# Designing an antibody against coenzyme PQQ synthesis protein D

The starting design is an antibody Fv that sits across helical, strand and loop residues of its target, bacterial coenzyme PQQ synthesis protein D. All structures and binding effects here are computed predictions, not experimental measurements.

Target sequence: MPLTPDARPALWRLARLDFDPVRGQRVLLYPEGAMLLNGTGAAILELCDGRRTLADIAGELGARYGGADLLADVTEYLNALEQREMVRDAR

Starting design: VH: EVQLVQSGAEVKKPGSSVKVSCKASGGSFRIYGISWVRQAPGQGLEWMGVIIALGGDINYAQKFQGRVTITADESTSTAYMELSSLRSEDTAVYYCARPQDGFNPGSADYWGQGTLVTVSS VL: NFMLTQPHSVSESPGKTVTISCTRSSGSIGSSYVQWYQQRPGSAPTTVIYENNKRPSGVPDRFSGSIDSSSNSASLTISGLKTEDEADYYCQSYDYSSKVAVFGGGTKLTVL

Predicted starting complex, target first:
């Protein structure tokens, strides 16, 4: 199901953020493997706590990046992960 | 759909600079890396560098460090690559490229049409 | 940075199978994803394999990718060769320590 601004994104129950010391990079770990993250992806996923809305996440990151309107960008990023079954709507 | 459209071909003298543009459309501009890859006539692909517009994260290949500058303008969804102190061996087609998603750093799934830069006296 | 070494050229007959190798000079081939690109004359490259062995939508299943830790290499295998497969093929991986992409030297595939 595509995530909307009112969704409350959370990592899939068996996925977690971690740091990969071999690669020196943040990763999203899950039972079958890992997805490598750039700094933007790590910043988005750190806020996916199932309590913030997608709009809240975009607003917090926008404030970090000079007031940018990141709603469309965060929506696109999180829906790519929802399609990979790594992020869900916790509502 | 994602499209990358580059500026037109250029003829340059040795010692000058060139600035190639890459306008992105379809999907987010600022969360994906826009990379630059060149190909000299009859040669292979050579990665030059990347920018992620959000946060200004920039990395260059060592060979080009000091001569290449990659920038992005979020308001026009356009990335730029400027190469200075041009030599004849810089004659190449210059491509911009973008990954399909943000989960495979360094990948290049959408490509611009290429910009021929010819360096001759 | 590590290097990716490919054969300069390979050839094979229509209907047969060809394998193009991509050997990593230092560090493990398995430490980063390998992509394969096809480039026809006068055109930009296109992805035929990503994340070691995955195909983008629209790429036929006769294209396959694999990695082999014992030889520290990746391979692109094309079965049922067609004349339209004649192209240059590049492997590519990522150097996490320097945060740069690395391309192999490219392989010209001739379908005789």
């Amino acid at each position: 199901m595509p995530l909307t601004p009112d969704a409350r994104p959370a990592l899939w129950r068996l996925a977690r953020l971690d740091f990969d010391p071999v690669r020196g990079q943040r990763v999203l770990l899950y039972p079958e493997g890992a997805m490598l993250l750039n700094g933007t992806g790590a910043a988005i996923l750190e806020l996916c706590d199932g309590r913030r809305t997608l709009a809240d996440i975009a607003g917090e990151l926008g404030a970090r990046y000079g007031g940018a309107d990141l709603l469309a960008d965060v929506t696109e990023y999180l829906n790519a992960l929802e399609q990979r079954e790594m992020v869900r709507d916790a509502r | 759909e994602v499209q990358l459209v580059q500026s037109g071909a250029e003829v340059k003298k040795p010692g000058s600079s060139v600035k190639v543009s890459c306008k992105a459309s379809g999907g987010s501009f600022r969360i994906y890396g826009i990379s630059w890859v060149r190909q000299a006539p009859g040669q292979g692909l050579e990665w030059m560098g990347v920018i992620i517009a959000l946060g200004g994260d920039i990395n260059y290949a060592q060979k080009f460090q000091g001569r290449v500058t990659i920038t992005a303008d979020e308001s026009t969804s356009t990335a730029y690559m400027e190469l200075s102190s041009l030599r004849s061996e810089d004659t190449a087609v210059y491509y911009c490229a973008r990954p399909q998603d943000g989960f495979n750093p360094g990948s290049a799934d959408y490509w611009g049409q290429g910009t021929l830069v010819t360096v001759s006296s | 940075n590590f290097m990716l070494t490919q054969p300069h050229s390979v050839s094979e007959s229509p209907g047969k199978t060809v394998t193009i190798s991509c050997t990593r000079s230092s560090g493990s081939i398995g430490s980063s994803y390998v992509q394969w690109y096809q480039q026809r004359p006068g055109s930009a490259p296109t992805t035929v394999i990503y994340e070691n062995n995955k195909r983008p939508s629209g790429v036929p299943d006769r294209f396959s990718g694999s990695i082999d830790s014992s030889s520290n290499s990746a391979s692109l295998t094309i079965s049922g060769l067609k004349t339209e497969d004649e192209a240059d093929y590049y492997c590519q991986s990522y150097d996490y320590s320097s945060k740069v992409a690395v391309f192999g030297g490219g392989t010209k595939l001739t379908v005789l």

Numbering runs sequentially along each chain. Heavy-chain CDR-H1 meets the target helix around Asp73, Glu76 and Tyr77, CDR-H2 reaches target loop residues Tyr65 and Leu70, and CDR-H3 spans from target Leu36, on a strand, to helical Arg84. The light chain touches target Arg23, Gln25, Ala34, Leu36 and Arg84. Each variant is made from, and compared with, the best design so far, called the template.

1. What is the binding outcome of heavy-chain Gly102Pro/Phe103Val? In CDR-H3, Gly102 grazes target Leu36 and Asn38, while Phe103 rests against target Tyr77, Ala80, Leu81 and Arg84. Prediction: improved binding, and this variant becomes the template. Pro102 now meets target Tyr77 and Ala80, and Val103 meets Met35, Tyr77, Leu81 and Arg84. Proline may stiffen the loop while valine makes room for it, but their contributions cannot be separated.

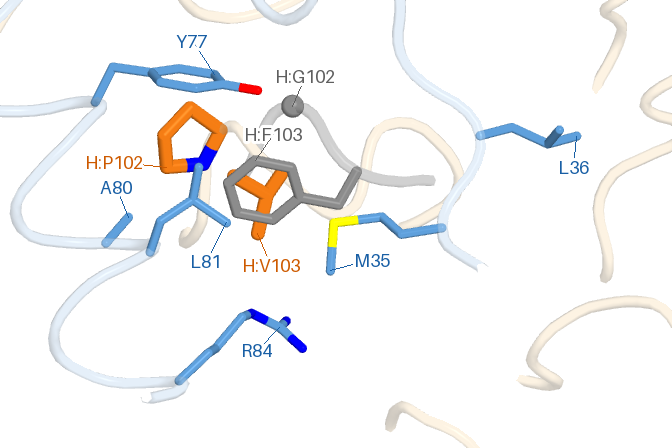
Heavy-chain Gly102Pro/Phe103Val near target Met35, Tyr77 and Ala80, with old side chains gray, new ones orange and target residues blue. The close-ups each come from a single predicted structure, whose polar contacts are dashed; the description keeps to bonds found in a majority of the models.

2. What consequence does heavy-chain Asp101Tyr have for binding? Asp101, in CDR-H3, forms a salt bridge with target Arg84. Prediction: binding becomes stronger, and the mutation joins the template. Tyr101 lies against target Ala80 and Arg84. Heavy-chain Asn104 gains hydrogen bonds to the target Leu36 backbone, although heavy-chain Val103 leaves target Tyr77 and Leu81. A ring covering this helical surface seems worth more than the charge pair.

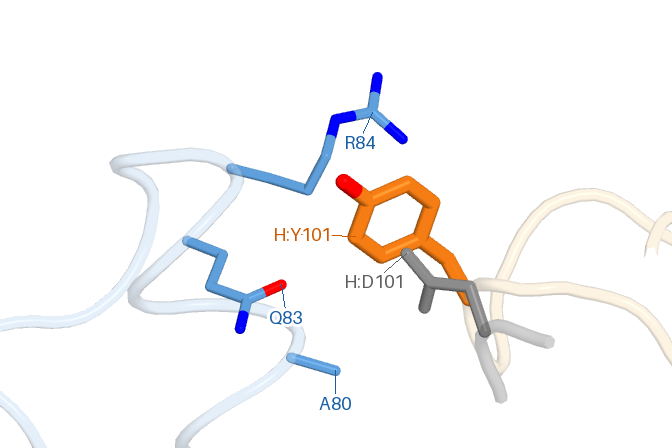
Heavy-chain Asp101Tyr with target Ala80, Gln83 and Arg84.

3. Keep, cut or indifferent: heavy-chain Ile31Phe/Asn104Asp? Ile31, in CDR-H1, touches target Asp73, Glu76 and Tyr77, and Asn104 hydrogen-bonds to the target Leu36 backbone. Prediction: cut; binding worsens greatly. Phe31 reaches target Ile44, Leu61 and Val74, among others, but heavy-chain Tyr32 loses target Glu76. Asp104 keeps the backbone-to-backbone bond and loses the side-chain one. The ring may displace CDR-H1, and aspartate lacks asparagine's donor group, so either could be responsible.

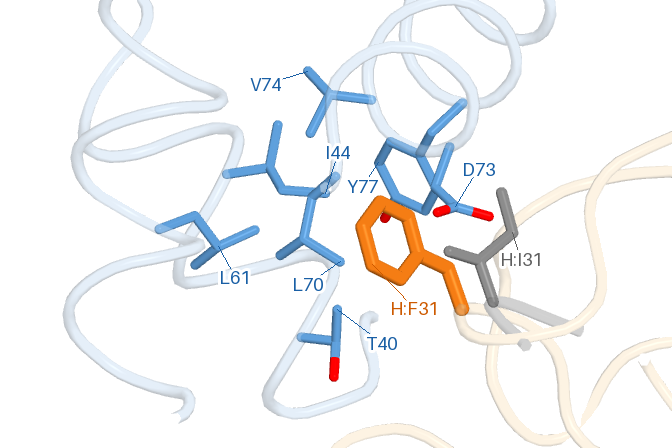
Heavy-chain Ile31Phe with target Ile44, Leu61, Val74 and Tyr77.

4. How should heavy-chain Tyr101Phe with light-chain Tyr96Phe compare with the template? Tyr101 contacts target Ala80 and Arg84, and Tyr96, in CDR-L3, contacts target Arg23, Gln25 and Leu36. Prediction: likely comparable, so the template stays. Phe96 holds the same partners, while Phe101 retains only Arg84. Neither hydroxyl appears essential.

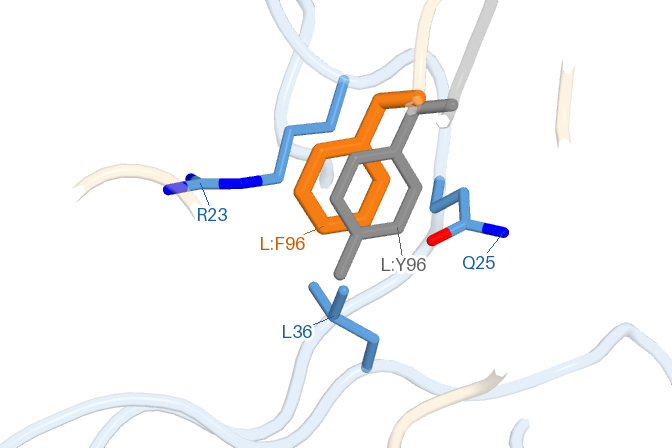
Light-chain Tyr96Phe with target Arg23, Gln25 and Leu36.

5. Is the interaction likely to be reinforced by heavy-chain Leu54Asp? Leu54, in CDR-H2, nestles against target Thr40, Tyr65 and Leu70. Prediction: no, likely severely undermined, and the variant is dropped. No reliable pose emerges, so new contacts are unknown. This single mutation probably fails because it puts a charge on a largely nonpolar patch, where shedding water is costly.

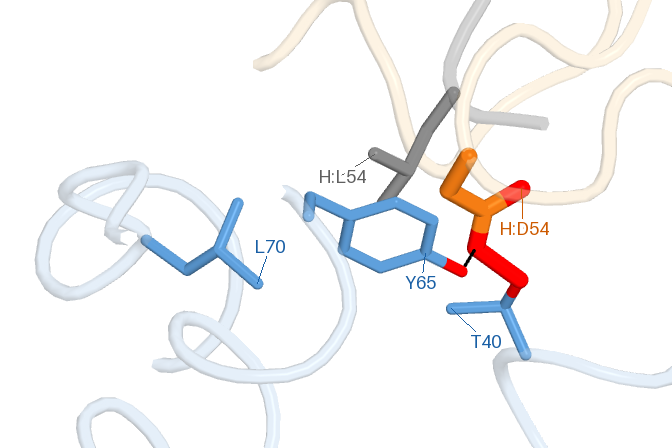
Heavy-chain Leu54Asp with target Thr40, Tyr65 and Leu70.

6. What is the binding outcome of heavy-chain Tyr101Lys with light-chain Tyr33Trp? Tyr101 covers target Ala80 and Arg84, and Tyr33, in CDR-L1, hydrogen-bonds to the target Ala34 backbone. Prediction: greatly impaired binding, so neither is kept. Lys101 brings positive charge beside target Arg84, Trp33 trades the hydrogen bond for contact with target Met35, and heavy-chain Asn104 loses its bonds to target Leu36. Repulsion and lost hydrogen bonds may both contribute.

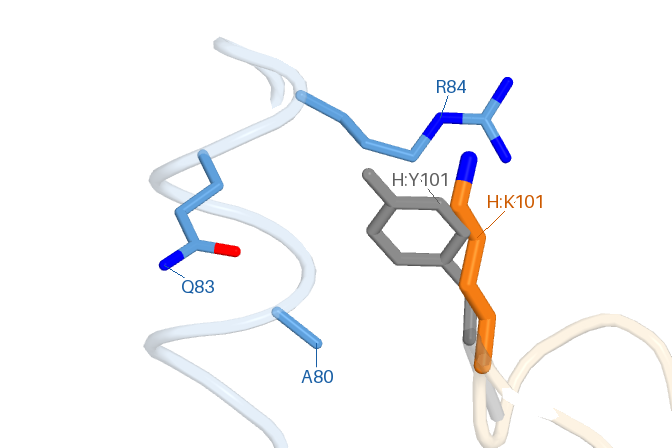
Heavy-chain Tyr101Lys with target Ala80, Gln83 and Arg84.

7. What does heavy-chain Ile31Tyr/Asn104Gly do to binding? Ile31 sits on target Asp73, Glu76 and Tyr77, while Asn104 bonds to target Leu36. Prediction: binding becomes much weaker, and the template stands. The complex is too uncertain to read contacts from. Tyrosine may be too bulky against the helix, or glycine may loosen CDR-H3.

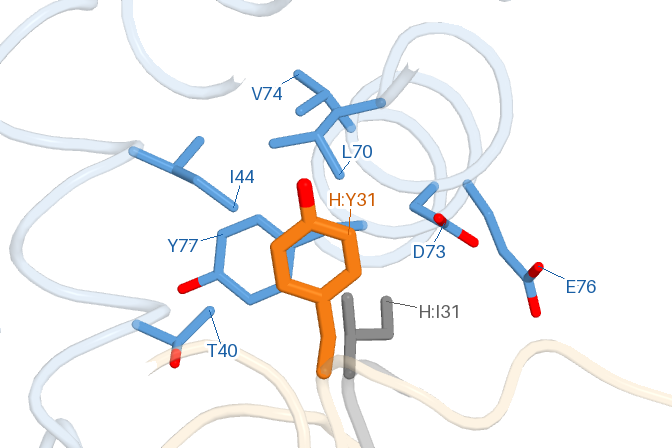
Heavy-chain Ile31Tyr with target Asp73, Glu76 and Tyr77.

8. Keep, cut or indifferent: heavy-chain Ile31Tyr/Leu54Phe? Ile31 meets the target helix around Asp73, and Leu54 meets target Thr40, Tyr65 and Leu70. Prediction: cut; binding worsens sharply. The antibody has no dependable placement. Rings replacing branched side chains could crowd these neighboring patches, though neither mutation is tested alone.

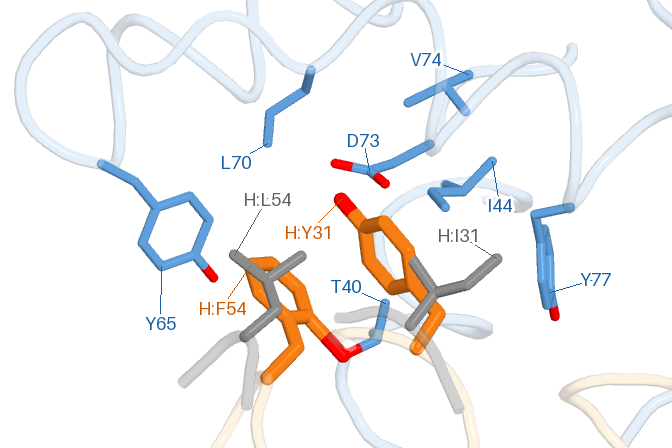
Heavy-chain Ile31Tyr/Leu54Phe with target Thr40, Tyr65, Leu70 and Tyr77.

9. How should heavy-chain Leu54Phe/Pro102Ala fare against the template? Leu54 touches target Thr40, Tyr65 and Leu70, and Pro102 touches target Tyr77 and Ala80. Prediction: likely much impaired, so it is set aside. No trustworthy pose explains the loss. Phe54 is suspect because variant 8 shares it, but losing proline's rigidity could also matter.

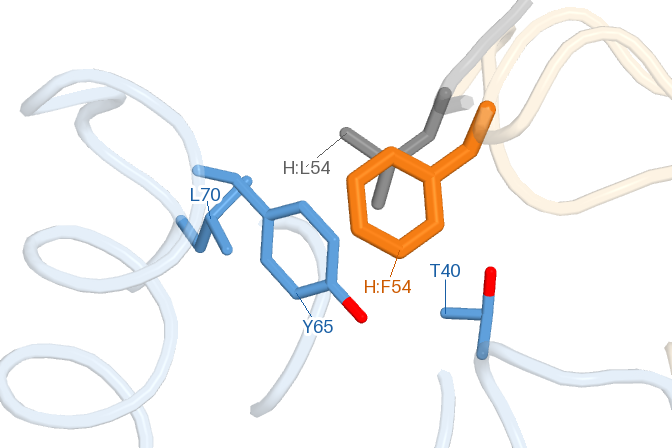
Heavy-chain Leu54Phe with target Thr40, Tyr65 and Leu70.

10. Is heavy-chain Leu54His/Pro102Phe likely to reinforce the interaction? Leu54 occupies the target patch around Tyr65 and Leu70, while Pro102 lies on target Tyr77 and Ala80. Prediction: no, likely heavily undermined, and the template remains. The binding arrangement is unresolved. Histidine may be too polar for its patch, and phenylalanine too large for proline's place.

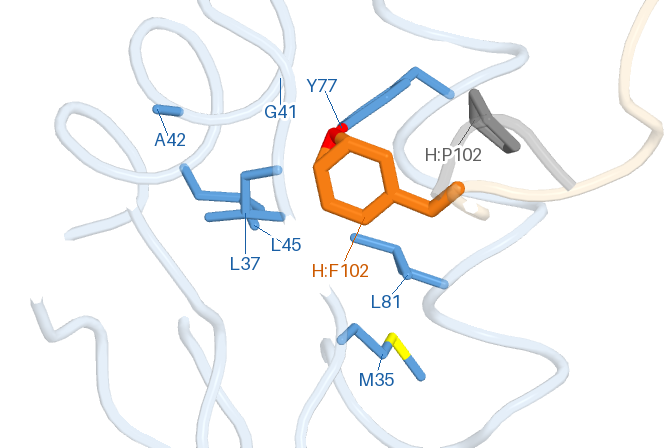
Heavy-chain Pro102Phe with target Met35, Leu37, Tyr77 and Leu81.

11. What is the binding outcome of heavy-chain Asn104Met with light-chain Ser31Tyr? Asn104 bonds to the target Leu36 backbone, and Ser31, in CDR-L1, makes a backbone hydrogen bond to target Arg23. Prediction: essentially unchanged binding, so neither is adopted. Both positions keep their backbone bonds. Met104 adds packing with target Gln25, Leu36 and Leu37, and Tyr31 with Val22, while CDR-H1 loses packing with target Glu76. Gains and losses may cancel.

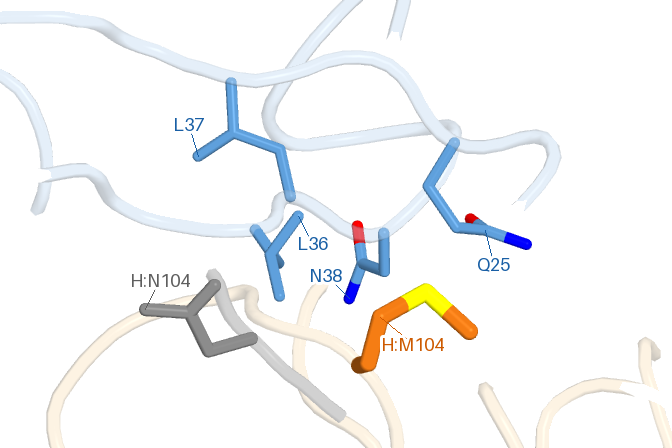
Heavy-chain Asn104Met with target Gln25, Leu36 and Leu37, the old binder overlaid on the new pose.

12. What consequence does heavy-chain Leu54Arg with light-chain Gly30Ser have? Leu54 contacts target Thr40, Tyr65 and Leu70, whereas Gly30, in CDR-L1, only brushes target Arg23. Prediction: binding becomes far weaker, and both are discarded. There is no reliable structure to inspect. As in variant 5, charge on the nonpolar patch is a plausible cause, although serine is not cleared.

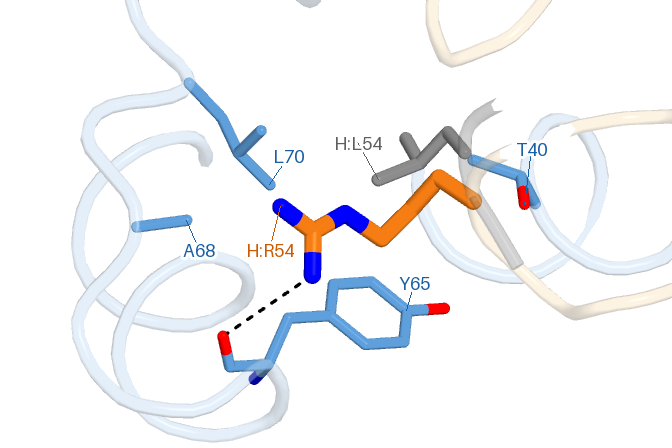
Heavy-chain Leu54Arg with target Thr40, Tyr65, Ala68 and Leu70.

13. Keep, cut or indifferent: heavy-chain Leu54Tyr/Gly55Met? Leu54 rests on target Thr40, Tyr65 and Leu70, and its neighbor Gly55 scarcely reaches Tyr65. Prediction: cut; binding worsens greatly. Tyr54 still meets target Tyr65 and Leu70, and Met55 meets Gly39, Thr40 and Tyr65. These contacts do not explain the loss; perhaps the larger residues strain CDR-H2.

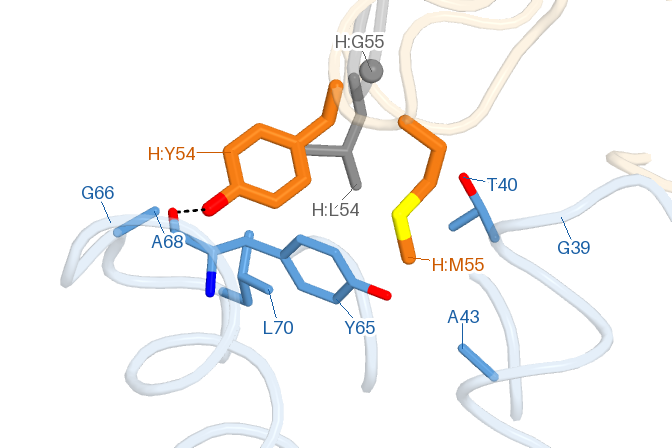
Heavy-chain Leu54Tyr/Gly55Met with target Gly39, Thr40, Tyr65 and Leu70.

14. How should light-chain Ser31Trp/Tyr96Asp compare with the template? Ser31 bonds through its backbone to target Arg23, and Tyr96 covers target Arg23, Gln25 and Leu36. Prediction: likely impaired, so the template stays. Trp31 keeps the bond and adds target Val22. Asp96 forms a salt bridge with target Arg23 but gives up Gln25 and Leu36, suggesting that the charge pair does not repay the lost ring.

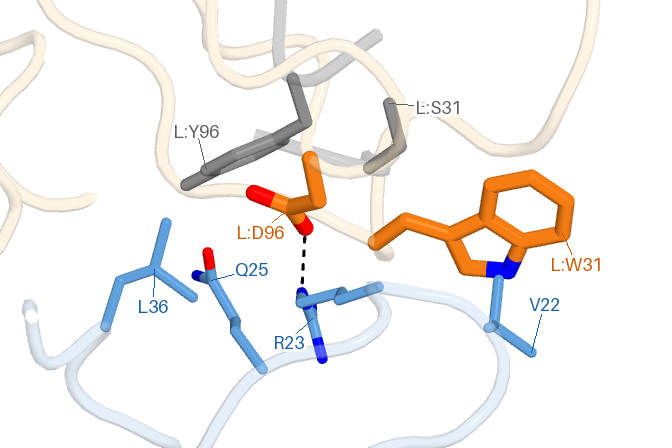
Light-chain Ser31Trp/Tyr96Asp with target Val22, Arg23, Gln25 and Leu36.

15. Is the interaction likely to be reinforced by heavy-chain Val103Phe with light-chain Tyr96Phe? Val103 touches target Met35, and Tyr96 touches target Arg23, Gln25 and Leu36. Prediction: no, likely undermined, and neither is kept. Phe103 regains the target helix from Tyr77 to Arg84, but heavy-chain Asn104 loses its bonds to target Leu36, and Phe96 loses target Arg23. Since variant 4 tolerates Phe96, the likelier cause is Phe103 shifting CDR-H3 off the strand.

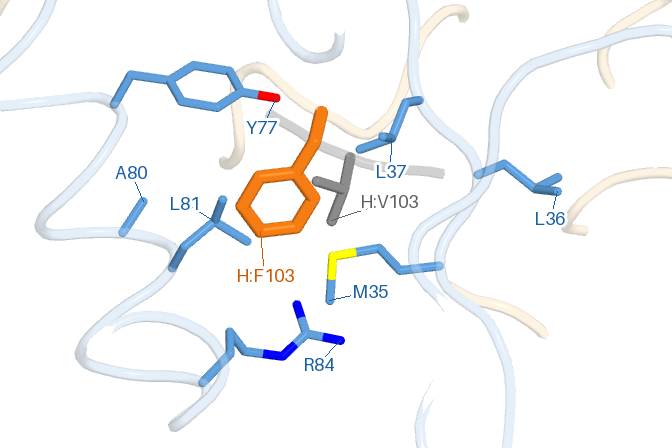
Heavy-chain Val103Phe with target Met35, Tyr77, Leu81 and Arg84.

16. What is the binding outcome of heavy-chain Pro105Tyr with light-chain Ser31Glu? Pro105, in CDR-H3, leans on target Leu36, and Ser31 has its backbone bond to target Arg23. Prediction: improved binding, and both enter the template. The new residues keep those contacts. Elsewhere, heavy-chain Ile31 gains target Thr40 and a backbone bond to Asn38, heavy-chain Tyr101 gains target Met35, and CDR-H1 loses packing with target Glu76. Reseating of the loops or glutamate's attraction to Arg23 may help, but neither mutation is isolated.

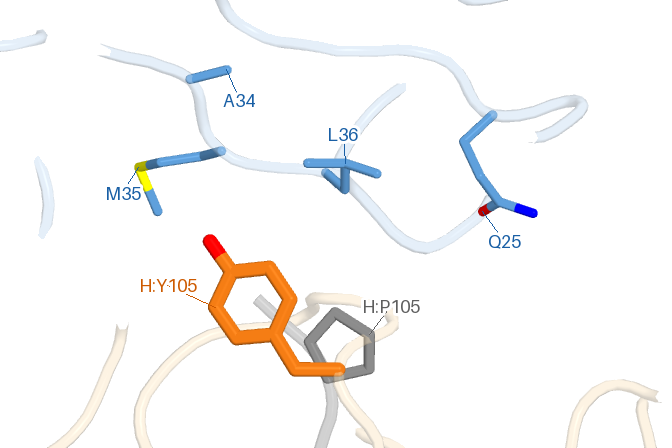
Heavy-chain Pro105Tyr with target Gln25, Ala34, Met35 and Leu36.

17. What does heavy-chain Gly27Met/Pro102Gly do to binding? Gly27, in CDR-H1, skims target Glu76. Pro102 now touches target Gly41 and Tyr77 and shares a backbone hydrogen bond with Asn38. Prediction: binding becomes much weaker, and the template holds. No dependable pose results. Glycine may make CDR-H3 too flexible, though methionine could also disturb CDR-H1.

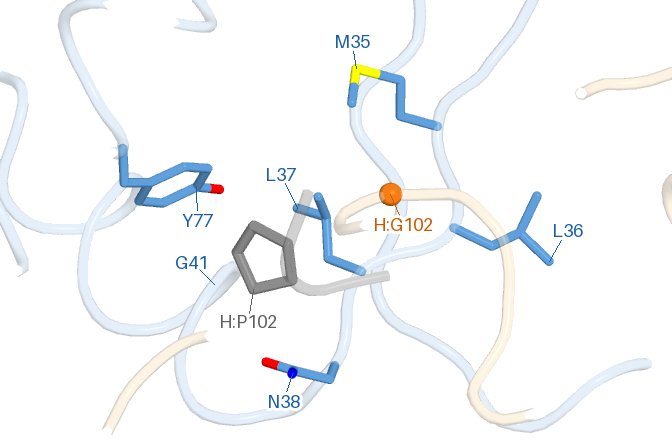
Heavy-chain Pro102Gly with target Asn38, Gly41 and Tyr77, the variant overlaid on the template's pose.

18. Keep, cut or indifferent: heavy-chain Ile31Ala? Ile31 contacts target Thr40, Asp73 and Tyr77 and makes a backbone bond to Asn38. Prediction: cut; binding worsens. Ala31 keeps the bond but loses the packing. Heavy-chain Tyr32 also loses its hydrogen bond to target Glu76, and heavy-chain Tyr101 leaves target Met35 and Leu81. Alanine seems too small for a site where aromatic variants also fare poorly.

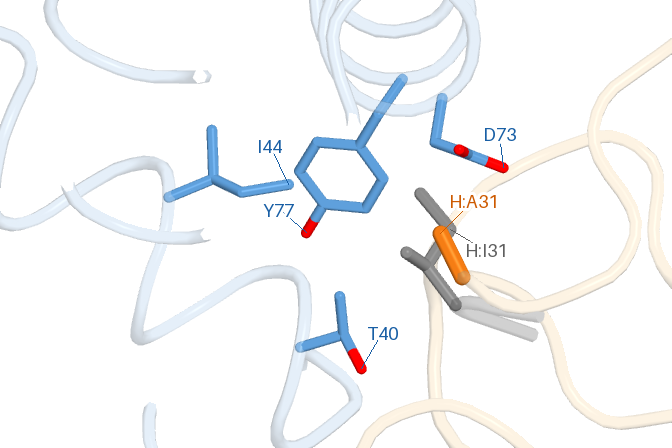
Heavy-chain Ile31Ala with target Thr40, Ile44, Asp73 and Tyr77.

The best design is variant 16, carrying heavy-chain Asp101Tyr/Gly102Pro/Phe103Val/Pro105Tyr and light-chain Ser31Glu. It is predicted to bind far better than the starting design, and its interface is modelled with confidence.

Final design: VH: EVQLVQSGAEVKKPGSSVKVSCKASGGSFRIYGISWVRQAPGQGLEWMGVIIALGGDINYAQKFQGRVTITADESTSTAYMELSSLRSEDTAVYYCARPQYPVNYGSADYWGQGTLVTVSS VL: NFMLTQPHSVSESPGKTVTISCTRSSGSIGESYVQWYQQRPGSAPTTVIYENNKRPSGVPDRFSGSIDSSSNSASLTISGLKTEDEADYYCQSYDYSSKVAVFGGGTKLTVL

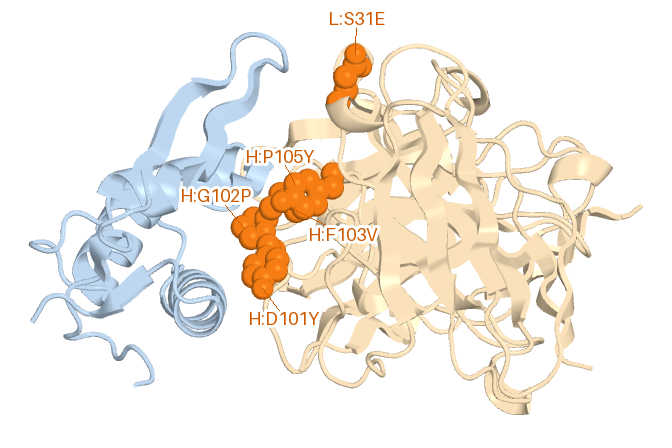
The final complex, with the target pale blue, the binder pale orange and side chains that differ from the start as orange spheres.

Against this target, the predictions favor a CDR-H3 that covers the helix around Tyr77 to Arg84 while hydrogen-bonding to the backbone of target Leu36 and Asn38. In the heavy chain, that means an aromatic ring at 101, proline at 102 beside a compact valine at 103, and a residue at 104 that keeps its backbone bond, with asparagine or methionine tolerated. Heavy-chain Tyr105 and light-chain Glu31 are favored as a pair.

They also favor medium, branched nonpolar side chains at heavy-chain Ile31 and Leu54, and a ring at light-chain 96. Polar contacts surround these: heavy-chain Arg30 and Arg98 pair with target Asp73 and Glu76, light-chain Glu51 pairs with target Arg84, and light-chain Tyr33 bonds to target Ala34.

The clearest things to avoid are aspartate at heavy-chain 54 and alanine at heavy-chain 31. Paired mutations also argue against rings at either position and, in the same chain, arginine at 54, lysine at 101 or replacing Pro102. Extra contacts from a bigger side chain do not by themselves improve predicted binding.